# Substitutions in a minibinder for TonB

The target is protein TonB from Oxalobacteraceae.

Target sequence: MMNAKIRASLYCVSAIMLAACTNKLAETPAPPATTPDATSTAATLDDYKRALAQRIVAVNSTQVYVGRPQALLRAVIVLKYFVNADGQLLRADVLRTNRDRKAEATALAALRRAAPFPKPDSRFLRRGEVELAESWLFNDDGRFQLRSVAEQQMDE

Starting binder: DPEIERAFREFRRDVRREFRRTGSIEEALIAHIPEILRFFRGDPEEIERAFLAGERPPGLTPRERRLLARLYREFIELQFELLSAQQ

Folding the sequences together gives this model.
């Protein structure tokens, strides 16, 4: 545990905790919330955004519907969020909402559950952060799909 | 299909105008769906119900299937445009 050690630990530890209740402050976040090396291999910002969307869907799979969105959506919630060089979620803001408060809460929780993210390539950072936006498309049953994922299906 | 293209242009225009007036995208989409459904041979109420439920009505011609698929894309894109257009 301690394994993680110092700084590198900070980064990996990031890691981890998790474990059984015992010891030290297994306060470390669950490891690995990201890939083993925790760094994205995405070559463009769009590819990075897509990778994050896929992670959000994967982590929240029981709340994500399969197939394309309903023709009349229950809600569209747009979040803006910021990720630092270490893949940590720094903050998120509701940019747009149709005022469905449950959908807003669900979208924010889903984003938080997917953190930490793969580390962004330094080329994408501005002042140590990358700004991202994503839209949650809710069906009547309260499950969602992300626009980045749904667009891919609709373009085919 | 110049007639179909005109119908979709008018549909988008009418939905946008209705949404600006009422603030309800659902009402705007529903109010103008008949402008497209008139191109279908079957019962418009059943086609609408099935479309909104994510089902495919049986017996559609290939042309009608393409129309329904396009209507779906128009619905989604208008909702993105109008619900995410922030001010």

All structures and outcomes here are computed: a structure predictor's rating of the interface decides each effect, with nothing measured in the lab.

## 1. F51P and F80Y

How does the starting binder respond to F51P and F80Y?

It ranks lower, so neither is kept. Binder position 51 leaves target A71, position 80 trades target L137 for V76 and V78, and the binder shifts. Proline may distort helix 3, though its effect is not isolated.

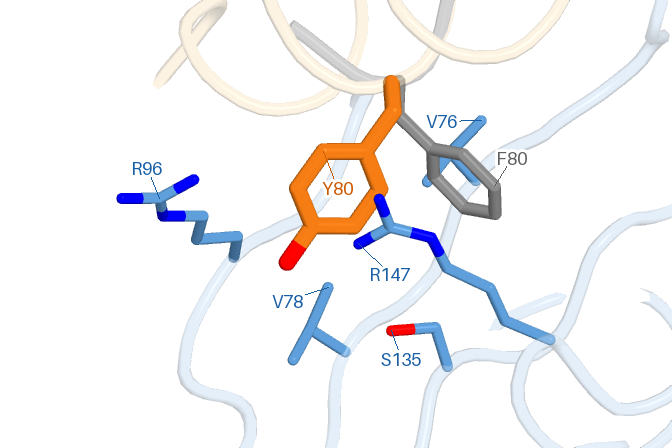
F80Y near target V76, V78 and R147, with the old binder overlaid on the new pose (old side chain gray, new orange, target blue). Only one of the repeated predictions is pictured each time, with dashes for its possible hydrogen bonds; the text follows the consensus of the predictions, so the two can differ.

## 2. A69N and F80V

What happens with A69N and F80V?

The modelled interaction gets much stronger, making this the best design so far. Binder A69 had no steady partner, whereas N69 hydrogen-bonds to target R68 and the M154 backbone. The smaller binder V80 keeps target R147 but loses L137. The new bonds plausibly help, but either substitution could be responsible.

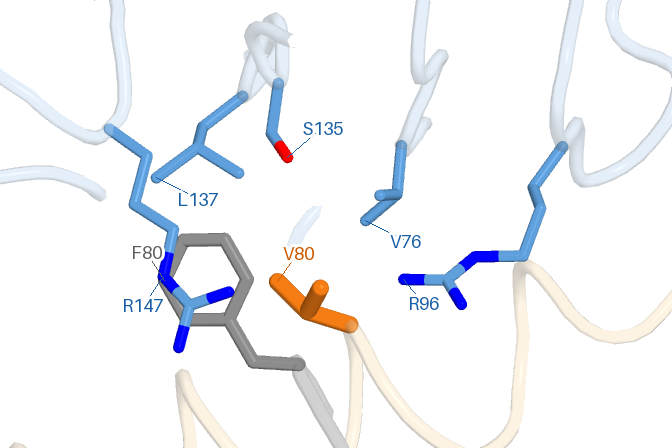
F80V beside target V76, L137 and R147.

## 3. F40P, P58A and Y72H

Where does adding F40P, P58A and Y72H lead?

The variant ranks higher, and all three are carried forward. Neither loop substitution contacts the target steadily. Binder H72, like tyrosine, lies against target R68, P69, A71 and M154 and hydrogen-bonds to the P69 backbone. Binder L52 gains a backbone hydrogen bond with target A71, perhaps reflecting a closer fit.

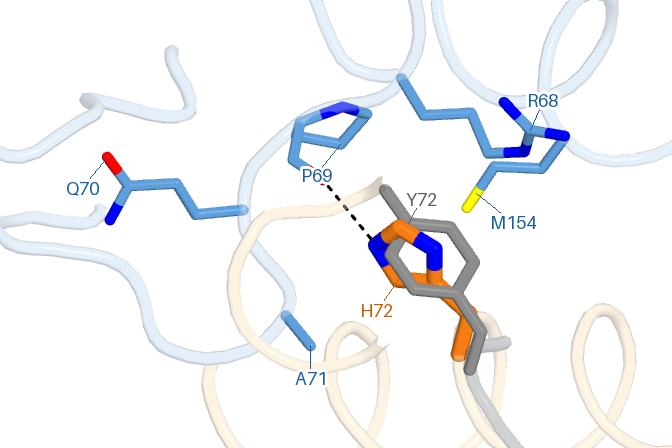
Y72H among target R68, P69, A71 and M154.

## 4. Q79V and L83E

How do Q79V and L83E fare?

The pair is far inferior by the score and is dropped. Binder Q79 hydrogen-bonds to the backbone of target A71 and L73; valine's side chain cannot, and meets target V76 instead. Binder position 83 still touches target N98, now carrying a charge. Either the lost bonds or that charge may be costly.

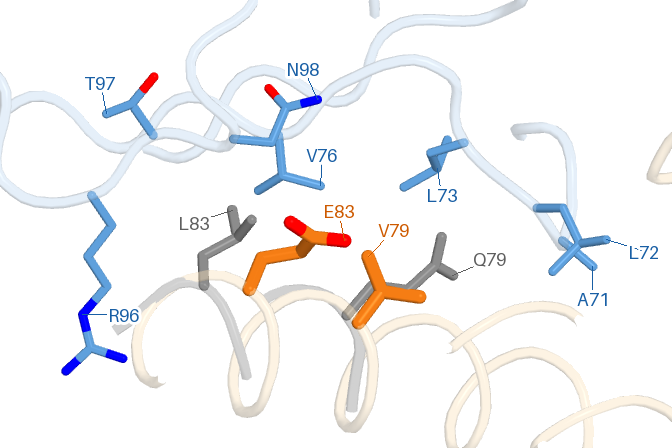
Q79V and L83E near target A71, L73, V76 and N98.

## 5. L29V, R73K, F75M and Q79D

What comes of combining L29V, R73K, F75M and Q79D?

This variant is superior by the score and becomes the best design so far. Binder V29 sits more fully against target L72, M75 retains target A71 and L72, and K73 preserves the salt bridge to target D155. Binder D79 loses glutamine's hydrogen bonds but stays against target L73, so those bonds appear dispensable here. A new salt bridge from binder E77 to target R147 may compensate.

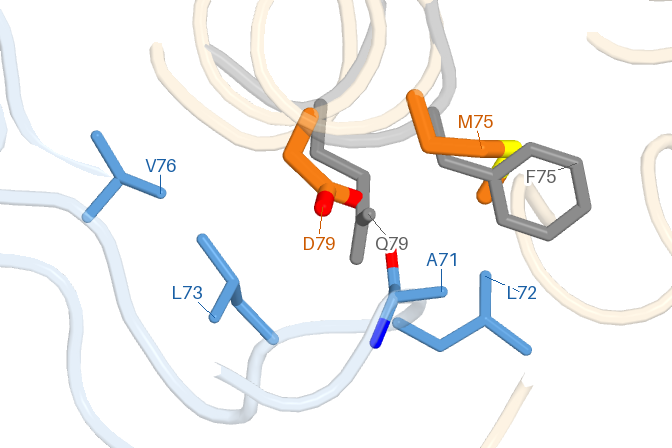
Q79D and F75M by target A71, L72 and L73, with the old binder overlaid on the new pose.

## 6. I30L, E48L, R56M and A85P

What do I30L, E48L, R56M and A85P do together?

The modelled interaction gets weaker, and none is retained. Binder M56 removes a like charge near target R68, but P85, lacking a backbone NH, loses the hydrogen bond with target T97. That loss may outweigh the relief. Binder positions 30 and 48 have no steady contacts.

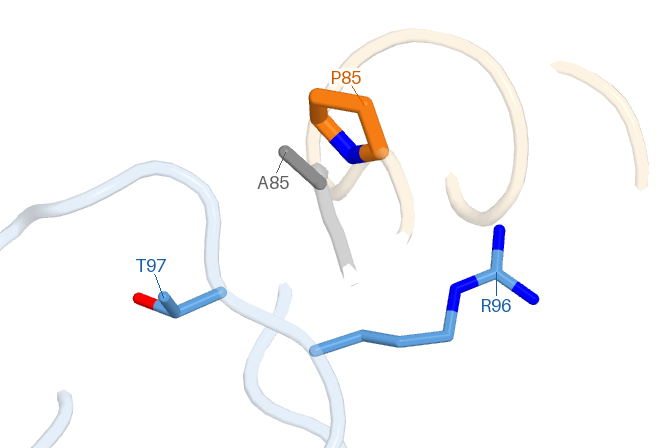
A85P beside target R96 and T97.

## 7. F8I, K73R, D79N and A85P

How does a variant with F8I, K73R, D79N and A85P compare?

It ranks about the same and is not adopted. Binder N79 hydrogen-bonds to the backbone of target A71 and L73, and R73 to that of target E151. These gains may offset the bonds lost to target T97, D155 and E156. Binder position 8 stays outside the interface.

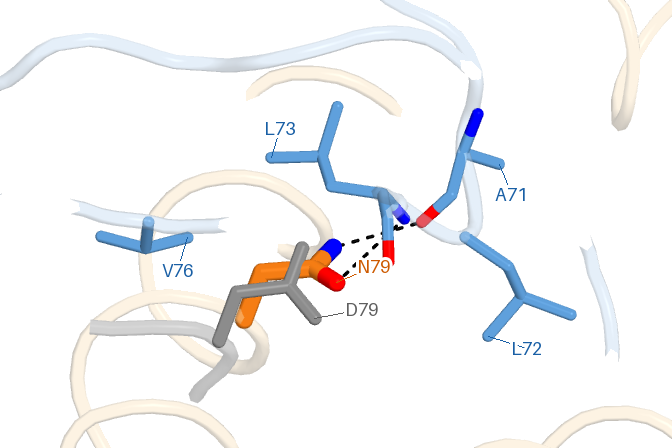
D79N near target A71, L72 and L73.

## 8. D79V and V80L

What follows from D79V and V80L?

The variant ranks far lower and is discarded. Binder V79 again exchanges target L73 for V76, while the larger L80 reaches target V78. Binder L52 loses target A71 and L72. Both variants with V79 do poorly, suggesting that valine is ill suited beside this target loop, though neither tests it alone.

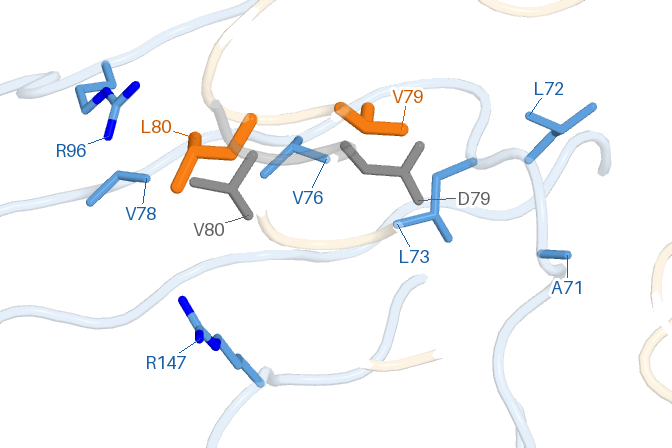
V80L and D79V near target L73, V76, V78 and R96.

## 9. R49F and Q87F

What is the effect of R49F and Q87F?

The modelled interaction gets much weaker, so both are dropped. Binder Q87 lies along target V94, L95 and T97, pairing backbones with L95. F87 gives this up for a hydrogen bond to target R99. Since binder position 49 has no steady contact, losing the strand pairing is the likelier cause.

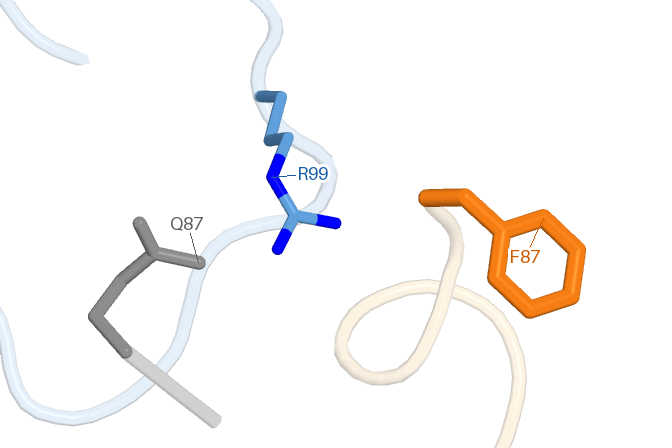
Q87F by target R99, with the old binder overlaid on the new pose.

## 10. R49H, N69S, L83F and Q86M

Where do R49H, N69S, L83F and Q86M place the design?

It is far inferior by the score, and none is kept. The shorter binder S69 bonds to the backbone of target M154 instead of D155. Binder F83 trades target A75 for V76, M86 loses a glancing contact, and H49 makes none. The cost may be spread along helix 4.

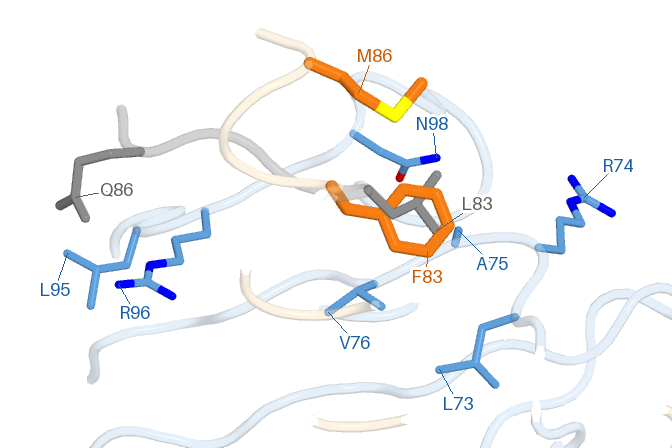
L83F and Q86M with target L73, V76, R96 and N98.

## 11. E45D, F51Y, L52T and E77L

How do E45D, F51Y, L52T and E77L work out?

They rank far lower and are set aside. Binder Y51 only grazes target A71, and T52 keeps its backbone bond but loses target L72. Binder L77 cannot form the salt bridge to target R147, while D45 remains uninvolved. Losses of both nonpolar contact and charge pairing probably contribute.

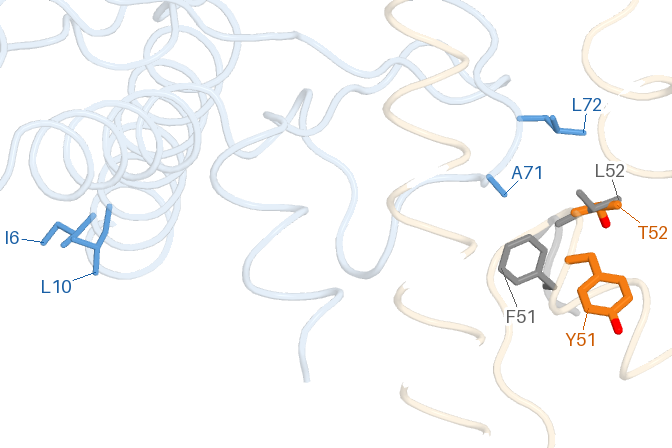
L52T and F51Y near target A71 and L72.

## 12. I30T, N69L and K73S

What results from I30T, N69L and K73S?

The modelled interaction gets far weaker, and the best design so far stands. Binder L69 loses the hydrogen bond to target D155, and S73 loses the salt bridge to it. The binder shifts, its T30 brushing target L10, which suggests those polar links help hold it in place.

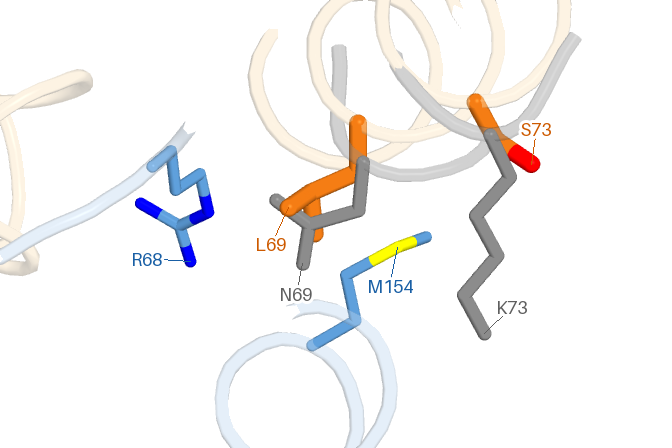
N69L and K73S by target R68 and M154, with the old binder overlaid on the new pose.

## 13. I30R and A85L

How does the design take I30R and A85L?

It is roughly level by the score, and neither is adopted. Binder position 30 still lacks a steady partner, and L85 loses the bond with target T97. Binder S84 and Q86 gain hydrogen bonds to target R99, so the tail may compensate by rearranging.

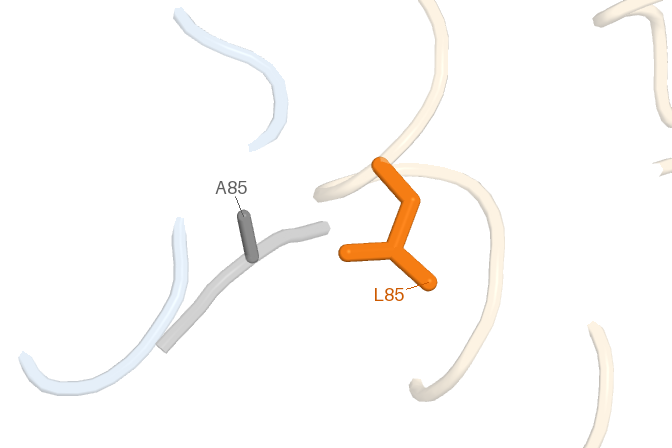
A85L, with the old binder overlaid on the new pose and no target residue near enough to draw.

## 14. A31K, E45L, N69F and A85M

What about A31K, E45L, N69F and A85M?

The variant ranks far lower and is dropped. Its placement on the target is too uncertain for contacts to explain the result. A phenyl ring cannot replace the hydrogen bond from binder N69 to target D155, but that is only one possible cause.

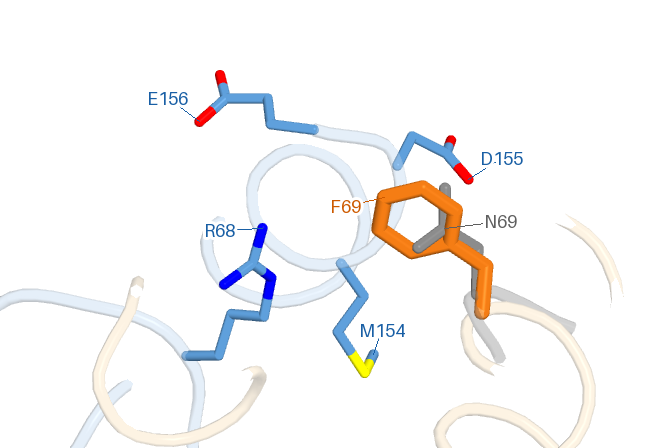
N69F near target R68, M154 and D155, with the variant overlaid on the earlier pose.

## 15. E48L, D79N and A85P

How do E48L, D79N and A85P combine?

The result is inferior by the score and is not kept. Binder N79 gains bonds to the backbone of target A71 and L73, while P85 loses its bond with target T97. Variant 7 makes the same exchange and stays level, so these contacts alone do not explain the decline.

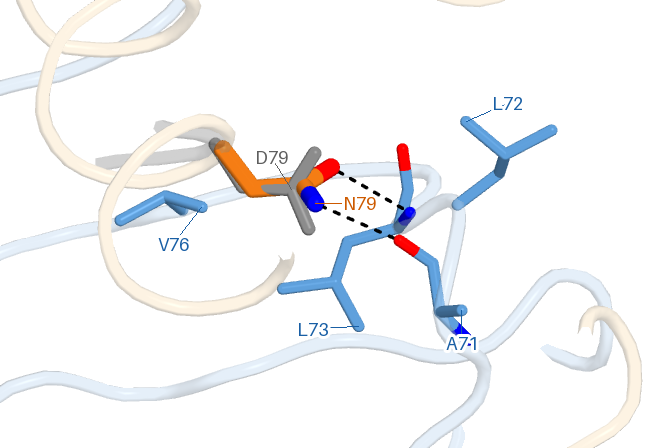
D79N beside target A71, L73 and V76.

## What TonB wants from a binder

The best design overall is variant 5, which ranks far above the start and carries L29V, F40P, P58A, A69N, Y72H, R73K, F75M, Q79D and F80V.

Final sequence: DPEIERAFREFRRDVRREFRRTGSIEEAVIAHIPEILRFPRGDPEEIERAFLAGERPAGLTPRERRLLNRLHKEMIELDVELLSAQQ

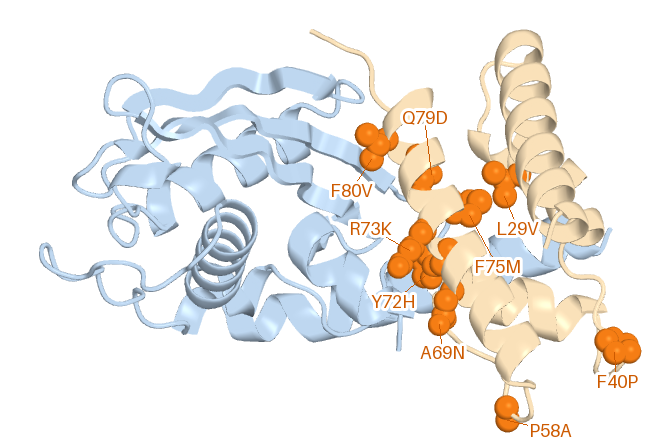
The final complex, with the target pale blue, the binder pale orange and substituted side chains as orange spheres.

Because substitutions always come in groups, preferences at single positions are inferences. Around target A71 and L72, the predictions favor nonpolar side chains at binder positions 29, 51, 52 and 75. Along binder helix 4, they favor an amide at 69 and a positive charge at 73 for target D155, a hydrogen-bonding ring at 72 for target P69, and an acid at 77 for target R147. They also favor keeping the binder's nonpolar I76 and L83, a polar residue at 79, a compact valine at 80, and a tail whose A85 and Q87 pair with the target strand.

The predictions argue against valine at binder position 79, hydrophobic residues at 69, phenylalanine at 87 and proline at 51, and less firmly against proline at 85.